Mutating a minibinder against the BTB domain of BTBD17

The starting design was a helical minibinder of 93 residues that laid its first two helices against the BTB domain of human BTB/POZ domain-containing protein 17. All structures and outcomes here were computed rather than measured, so real binding may differ.

Target sequence: SDVVLRVQAAGTDEVRVFHAHRLLLGLHSELFLELLSNQSEAVLQEPQDCAAVFDKFIRYLYCGELTVLL

Starting binder: MILAKIAIEIVESLIVRAEASGSRADARLAVKFFGDTRRMLESVIARTRARIAADPGDEADRRMLREATSLYNELMSLRGPAEAVRARAERNN

Predicted structure:
């Protein structure tokens, strides 16, 4: 992992820490790349539903990339 | 709602990949991300509406509802393309 995204669920004290790779997420999202273009760490406050599901999105993407490689 | 915007960009990117590859695996991934993103936004909208009903004067909730609704509409514009890549991949197997 070369970037860290710290996501606080709005209205709670829950913070989720996501370790990711610029290359993998940057291939799919220009906004993600812009968020971390000059830094290896970002802090976000997001709706509880978004914070809870984003970990799933990261795992799907990693798993799906392995599947596509066959 | 930066995470939701990122999720929508990922869905669009995966649809484009599935269109290019014709792969069933790519199509399944695109559809899965679309569905999970849709359910997430529906949950945000429902919870935000409940909060507004309980406290109508909260401007932050009203802004969130407008943003979540706009993102939901953006996501739903990808529904047709997502189904098309799935249908094409099923024909190829």
């Amino acid at each position: 992992s070369d970037v860290v995204l710290r996501v606080q669920a709005a209205g709670t004290d829950e913070v989720r820490v996501f370790h990711a790779h610029r290359l993998l997420l940057g291939l799919h999202s220009e906004l993600f790349l812009e968020l971390l273009s000059n830094q290896s760490e970002a802090v976000l406050q997001e709706p509880q539903d978004c914070a809870a599901v984003f970990d799933k999105f990261i795992r799907y993407l990693y798993c799906g990339e392995l599947t596509v490689l066959l | 709602m930066i995470l939701a915007k990122i999720a929508i960009e990922i869905v669009e990117s995966l649809i484009v990949r599935a269109e290019a590859s014709g792969s069933r695996a790519d199509a399944r991934l695109a559809v899965k991300f679309f569905g999970d993103t849709r359910r997430m936004l529906e949950s945000v909208i429902a919870r935000t509406r409940a909060r507004i009903a309980a406290d109508p004067g909260d401007e932050a909730d009203r802004r969130m509802l407008r943003e979540a609704t706009s993102l939901y509409n953006e996501l739903m514009s990808l529904r047709g393309p997502a189904e098309a890549v799935r249908a094409r991949a099923e024909r190829n197997n």

In the binder's first helix, Ile2 and Leu3 made backbone hydrogen bonds to target Glu46, Leu3 and Ile6 met a hydrophobic patch around target Phe54, and Glu9, Ser13 and Arg17 supplied polar contacts. In its second helix, Phe33 lay against target Phe57, Tyr60 and Leu61, Met40 covered target Cys50 and Val53, and Arg47 formed a salt bridge with target Asp49. Each mutant was compared with the baseline, meaning the best design up to that point.

Mutating binder Glu9 to Trp, Ile10 to Tyr and Ser13 to Asn seemed to diminish predicted affinity greatly. Glu9 had hydrogen-bonded to target Ser29 and the backbone of Glu30 and Leu31, while the other two had touched target His28. The mutant could not be placed reliably, so its contacts were unknown. Bulky rings may have disrupted this polar patch, but no single mutation could be blamed.

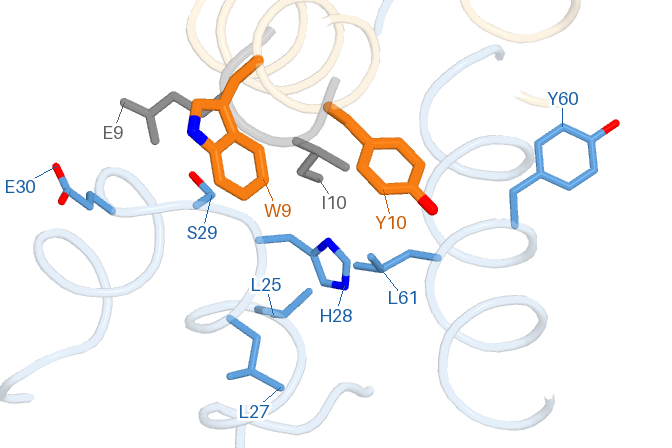
Binder Glu9 to Trp and Ile10 to Tyr near target His28, Ser29 and Glu30, with old side chains gray, new ones orange and target residues blue. These views use one predicted model apiece and draw its polar contacts as dashes; some don't hold up in repeat predictions, and the text doesn't count them.

Leu14 to Thr in the binder, compared with the baseline, produced roughly equivalent predicted binding. The leucine had only grazed target His28 and Leu61, and the threonine grazed His28 alone. So marginal a contact probably had little to lose from a smaller, more polar side chain. The baseline kept Leu14.

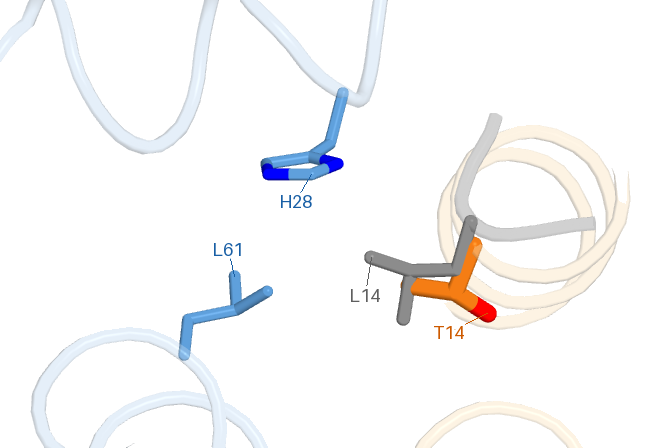
Binder Leu14 to Thr beside target His28 and Leu61.

Given Phe33 to Ala, the binder was expected to bind the target far better. Alanine gave up target Leu61 but still touched Phe57 and Tyr60. Meanwhile binder Ile10 and Thr37 reached target Phe57, and binder Leu29 reached target Cys63. The large ring had probably propped the surfaces apart, whereas a methyl group let its neighbours settle in. This mutant became the baseline.

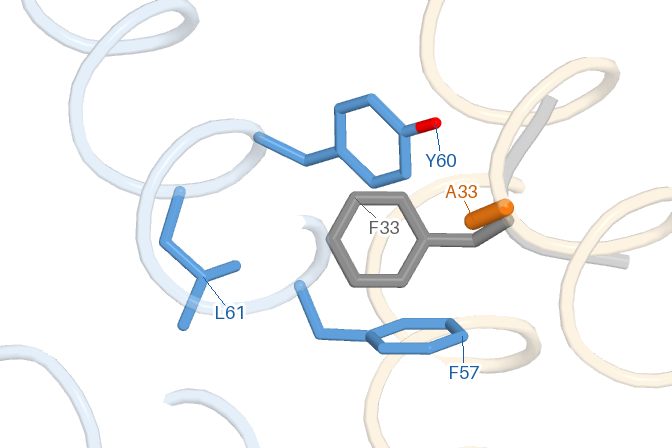
Binder Phe33 to Ala with target Phe57, Tyr60 and Leu61.

Scoring binder Ser43 to Ala with Met64 to Gln suggested better predicted binding. Ala43 stayed against target Asp49 without the serine's hydrogen bond, and Gln64 only brushed target Pro47, where methionine had rested. These contacts did not explain the gain, although alanine's preference for helices may have helped. Both mutations were carried forward.

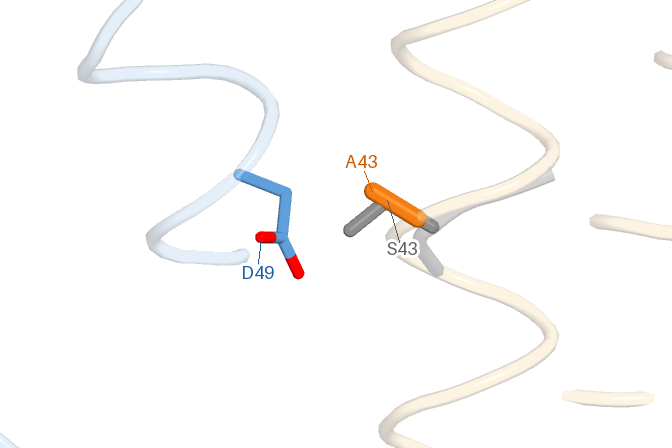
Binder Ser43 to Ala next to target Asp49.

Binder Ile2 to Phe seemed to lower the modelled affinity. The ring kept the isoleucine's contacts with target Leu31, Leu44 and Glu46 and added Leu35, but binder Ile6 lost touch with target Leu31. The two binder side chains, about a helical turn apart, may have competed for space. The baseline stood.

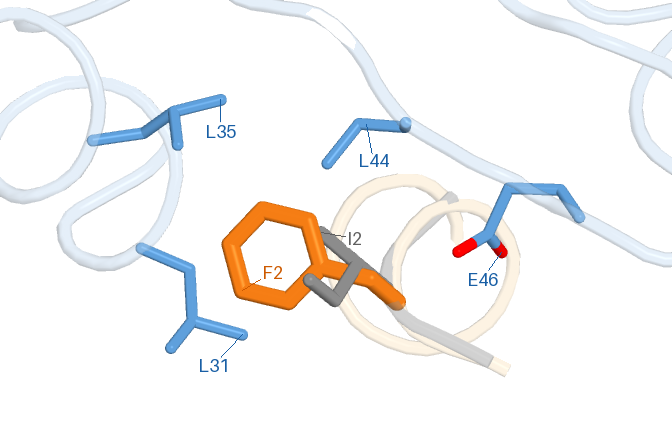
Binder Ile2 to Phe among target Leu31, Leu35, Leu44 and Glu46.

Against the baseline, binder Lys32 to Asp produced about the same computed binding. Either side chain leaned on target Tyr60, and no other contact changed. Since even a reversal of charge was tolerated, charge here probably mattered little. The mutation was not kept.

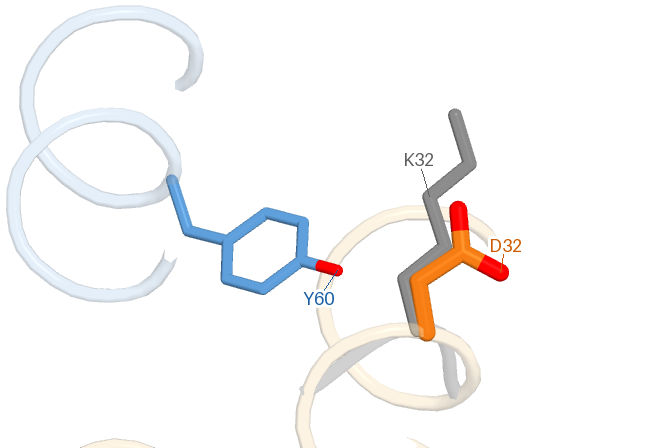
Binder Lys32 to Asp beside target Tyr60.

With Arg17 to Met and Met40 to Glu, the binder was predicted to bind far worse. Met17 still touched target His28 but lacked the arginine's hydrogen bond to it and its salt bridge with target Glu65. Glu40 gained a salt bridge with target Lys56 while leaving Cys50 and Phe57. The new ion pair apparently could not repay these losses, perhaps because a carboxylate is costly to strip of water beside hydrophobic residues. Both mutations were dropped.

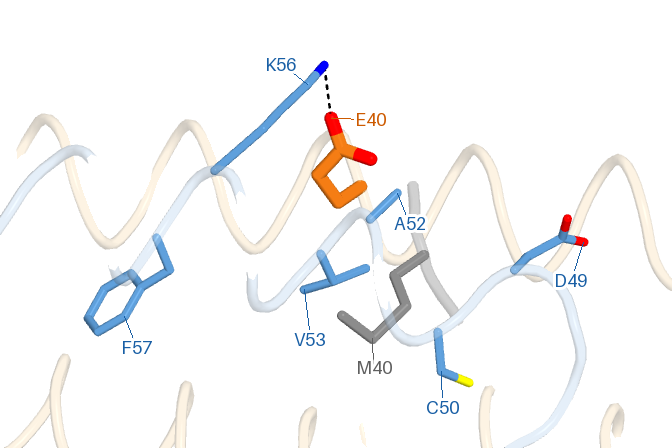
Binder Met40 to Glu with target Cys50, Val53, Lys56 and Phe57.

The prediction for binder Leu3 to Phe with Ile6 to Trp suggested much poorer binding. Both rings found new partners, including target Phe57, but position 3 left target Val7 and position 6 left target Leu31. Binder Glu9 also lost its hydrogen bonds to the target backbone. The extra bulk plausibly shifted the first helix, giving wider contact but a poorer fit, and neither ring was retained.

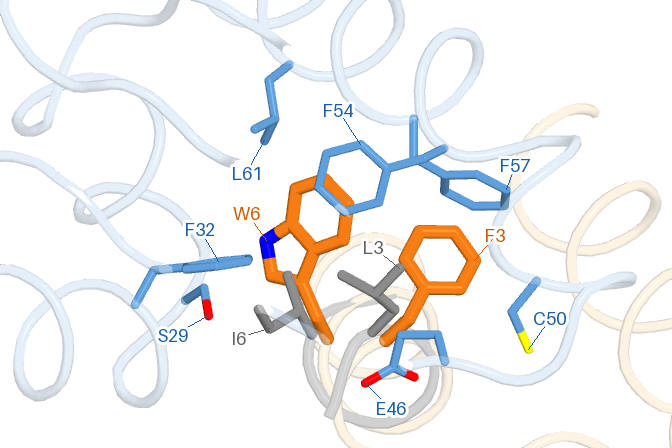
Binder Leu3 to Phe and Ile6 to Trp near target Phe32, Cys50, Phe54 and Phe57.

Binder Asp26 to His with Thr37 to Ala seemed to enhance predicted affinity. Asp26 had made no lasting contact, whereas His26 just reached target Gly64. Ala37 touched target Phe57 as threonine had, and binder Val11 joined it there, though binder Met40 withdrew from that ring. A smaller residue beside Phe57 or the removal of a negative charge could have helped. The pair entered the baseline with their effects unseparated.

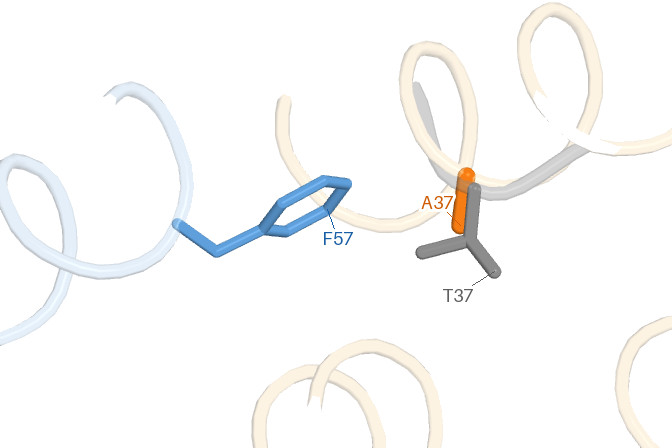
Binder Thr37 to Ala against target Phe57.

Ile2 to Asn, Leu3 to Tyr and Asp36 to Leu in the binder produced far looser predicted binding than the baseline. No dependable arrangement of the complex emerged. Ile2 and Leu3 had covered hydrophobic target residues including Leu44 and Phe54, and Asp36 had hydrogen-bonded to target Tyr60. Putting polar groups into a greasy patch while removing a hydrogen-bond partner was a likely cause. The baseline was unchanged.

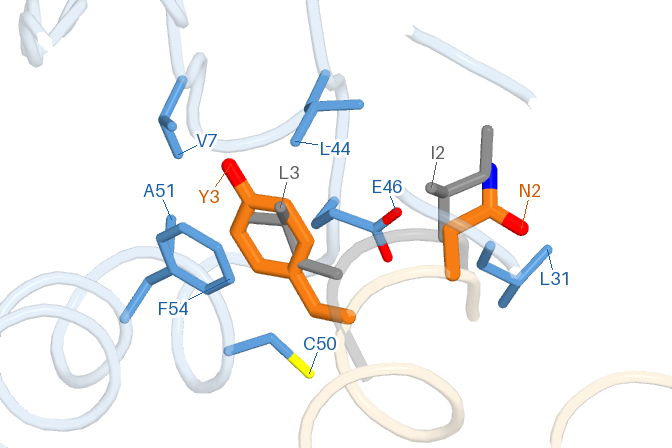
Binder Leu3 to Tyr and Ile2 to Asn near target Val7, Leu31, Leu44 and Phe54.

Once given Ile2 to Phe, Ile6 to Ala and Ala25 to His, the binder was expected to bind better. Phe2 added target Phe32 and Leu35 to the isoleucine's contacts, while Ala6 released target Leu31 but kept Phe32 and Phe54. His25 hydrogen-bonded to the backbone of target Cys63, where alanine had made no stable contact, and binder Asp36 gained a salt bridge with target Lys56. Because Phe2 alone had been unfavorable, either Ala6 made room for it or the accompanying gains may have outweighed its cost. All three were carried forward.

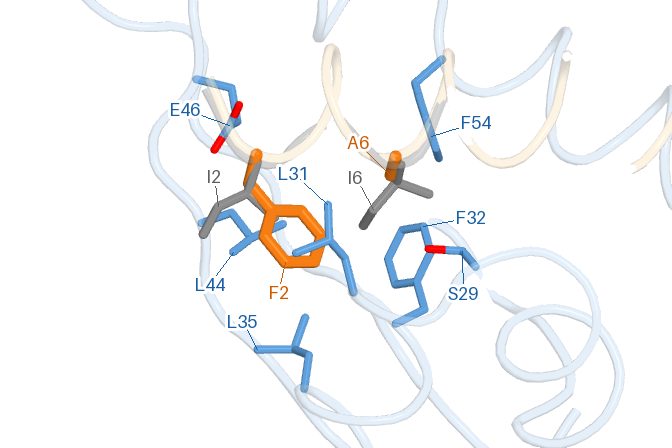
Binder Ile2 to Phe and Ile6 to Ala among target Leu31, Phe32, Leu35 and Phe54.

Scoring binder Met1 to Lys, Ser13 to Ala and Val44 to His pointed to poorer predicted binding. Lys1 traded contact with target Pro47 for a backbone hydrogen bond to Glu46, and His44 settled against that proline, which valine had only skimmed. Ala13 still touched target His28 but had no hydroxyl to bond with it, one possible source of the decline. None was adopted.

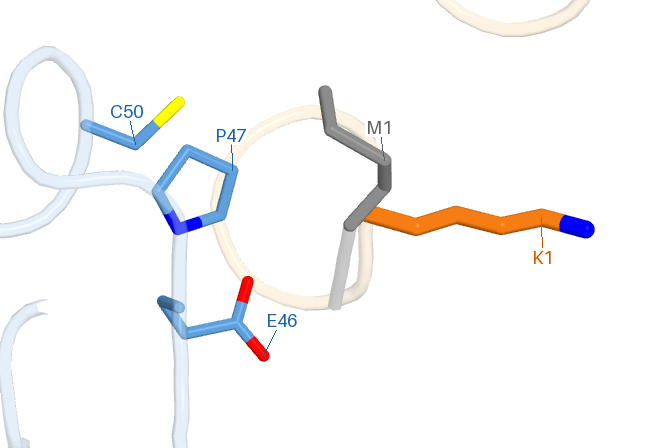
Binder Met1 to Lys with target Glu46, Pro47 and Cys50.

Binder His25 to Ser, Lys32 to Asp and Ala33 to Phe seemed to cut computed affinity sharply. Ser25 lost the hydrogen bond to target Cys63, and Asp32 stayed on target Tyr60. Phe33 regained target Leu61, while binder Leu29 left target Cys63 and binder Arg17 lost its salt bridge. Asp32 had been neutral earlier, so suspicion fell on the restored ring and the missing histidine. The mutant was set aside.

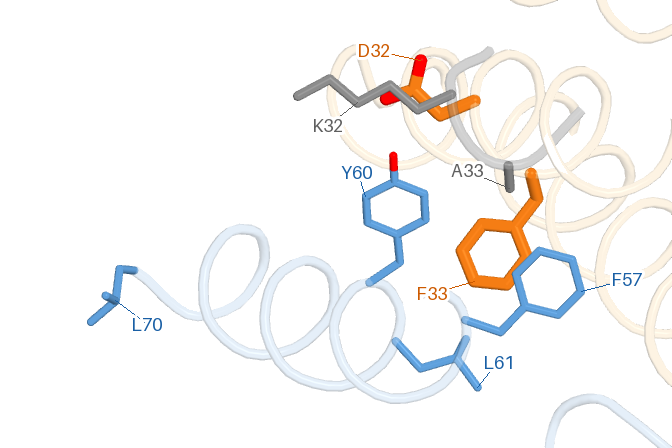
Binder Ala33 to Phe and Lys32 to Asp near target Phe57, Tyr60 and Leu61.

Relative to the baseline, binder Met40 to Trp produced looser modelled binding. Tryptophan kept target Cys50 and Val53 and added Phe57, but binder Met1, Ala6 and Ala43 parted from target Pro47, Phe54 and Asp49, respectively. The rigid indole probably fitted less easily than the flexible methionine, which stayed.

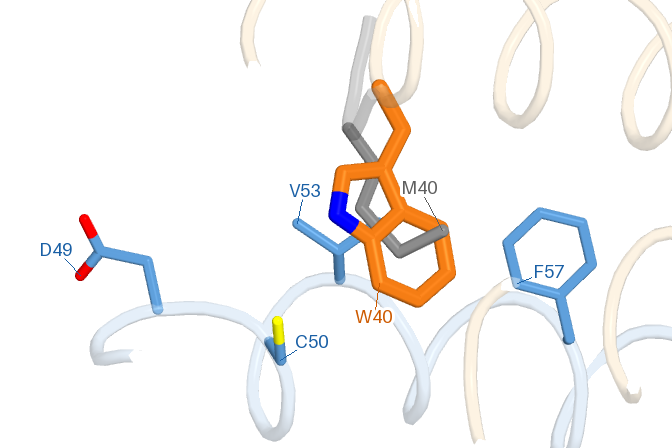
Binder Met40 to Trp with target Asp49, Cys50, Val53 and Phe57.

With Phe2 to Ile and Ala33 to Leu, the binder was expected to bind much worse. Ile2 no longer reached target Phe32 or Leu35. Leu33 touched the same residues as alanine, yet binder His25 and Leu29 came away from target Cys63, and binder Asp36 lost its hydrogen bond to target Tyr60. Bulk at position 33 again appeared to act as a wedge, though losing Phe2 may have contributed. Neither mutation was kept.

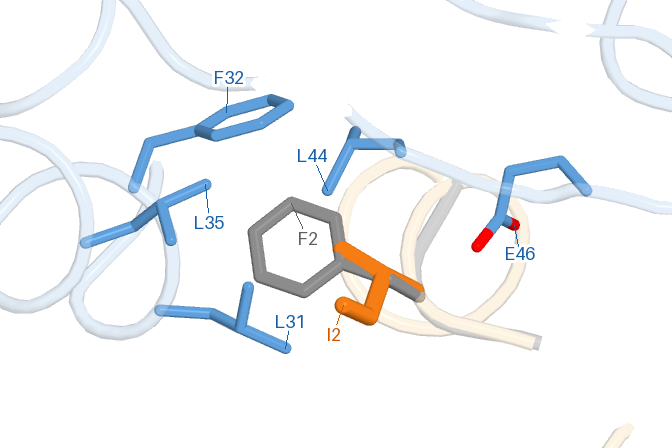
Binder Phe2 to Ile among target Leu31, Phe32, Leu35 and Leu44.

The computed result for binder Phe2 to Thr, Leu3 to Lys and Met40 to Ala suggested far poorer binding. The mutant's position on the target was too uncertain to yield contacts. The old side chains had covered a hydrophobic surface that included target Leu35, Phe54 and Val53, and small or charged replacements presumably could not do the same. The baseline remained.

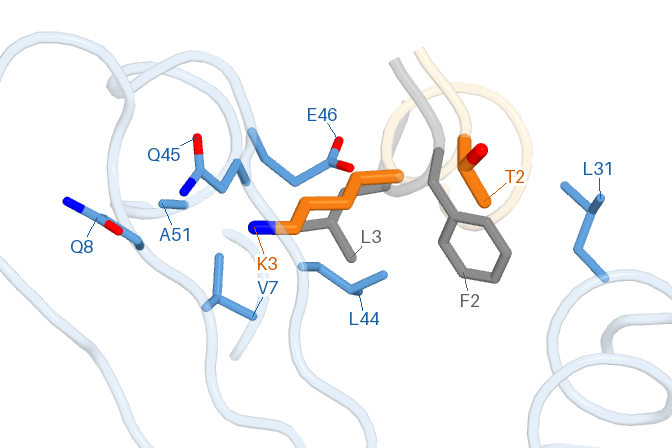
Binder Leu3 to Lys and Phe2 to Thr, laid onto the earlier design's pose, near target Val7, Leu31, Leu44 and Glu46.

Binder Glu9 to His with Arg47 to Thr seemed to weaken predicted affinity. His9 kept a hydrogen bond to target Ser29 but lost those to the backbone of Glu30 and Leu31, which a carboxylate is well suited to accept. Thr47 replaced the salt bridge to target Asp49 with a hydrogen bond. Either loss could have accounted for the decline, and both mutations were discarded.

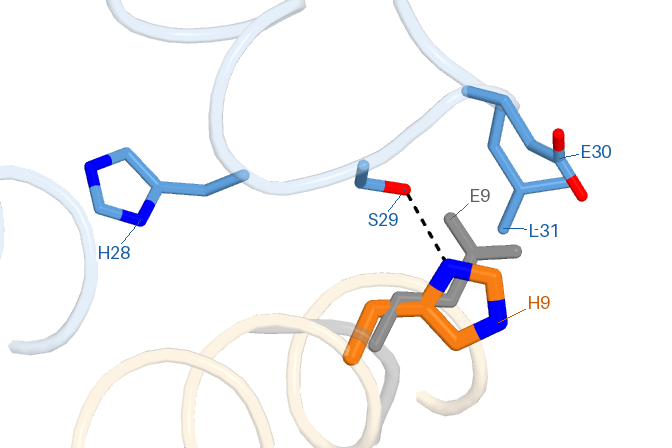
Binder Glu9 to His beside target His28, Ser29, Glu30 and Leu31.

The best design overall carried Ile2 to Phe, Ile6 to Ala, Ala25 to His, Asp26 to His, Phe33 to Ala, Thr37 to Ala, Ser43 to Ala and Met64 to Gln. It was predicted to bind far better than the starting design, through a confidently modelled interface.

Final binder: MFLAKAAIEIVESLIVRAEASGSRHHARLAVKAFGDARRMLEAVIARTRARIAADPGDEADRRQLREATSLYNELMSLRGPAEAVRARAERNN

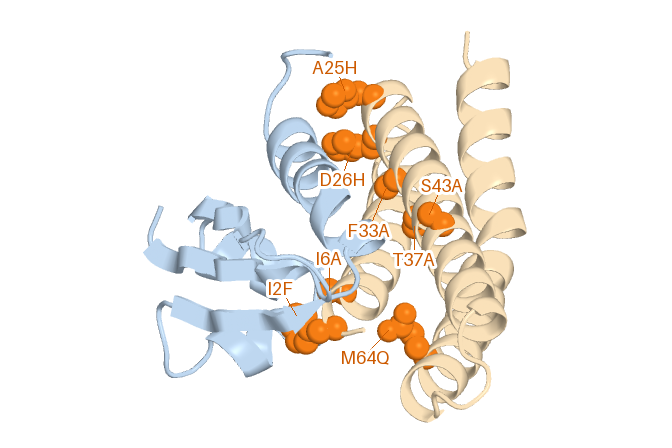
The whole final complex, with the target pale blue, the binder pale orange and side chains that differ from the start as orange spheres.

The predictions favored hydrophobic anchors of fitting size: binder Phe2 against target Leu31, Phe32, Leu35 and Leu44, binder Leu3 against target Val7 and Phe54, and flexible binder Met40 over target Cys50 and Val53. Phe2 was favored only in the company of Ala6 and His25. Opposite target Phe57 and Tyr60, small side chains did best, most clearly binder Ala33, the only improvement isolated by a single mutation.

Around this core, the favored binder kept matched polar partners, although the evidence came from combined mutations. Its Glu9 held target Ser29 and the adjoining backbone, its Ser13 and Arg17 met target His28 and Glu65, and its His25 and His26 bonded to the backbone of target Cys63 and Gly64. Its Asp36 engaged target Lys56 and Tyr60, and its Arg47 paired with target Asp49. Binder positions 14 and 32 tolerated the substitutions tried. The predictions argued against bulk at binder position 33, large rings at 3, 6, 9, 10 and 40, polar or charged replacements for the anchors, and any extra contact bought by pushing neighbouring residues off the target.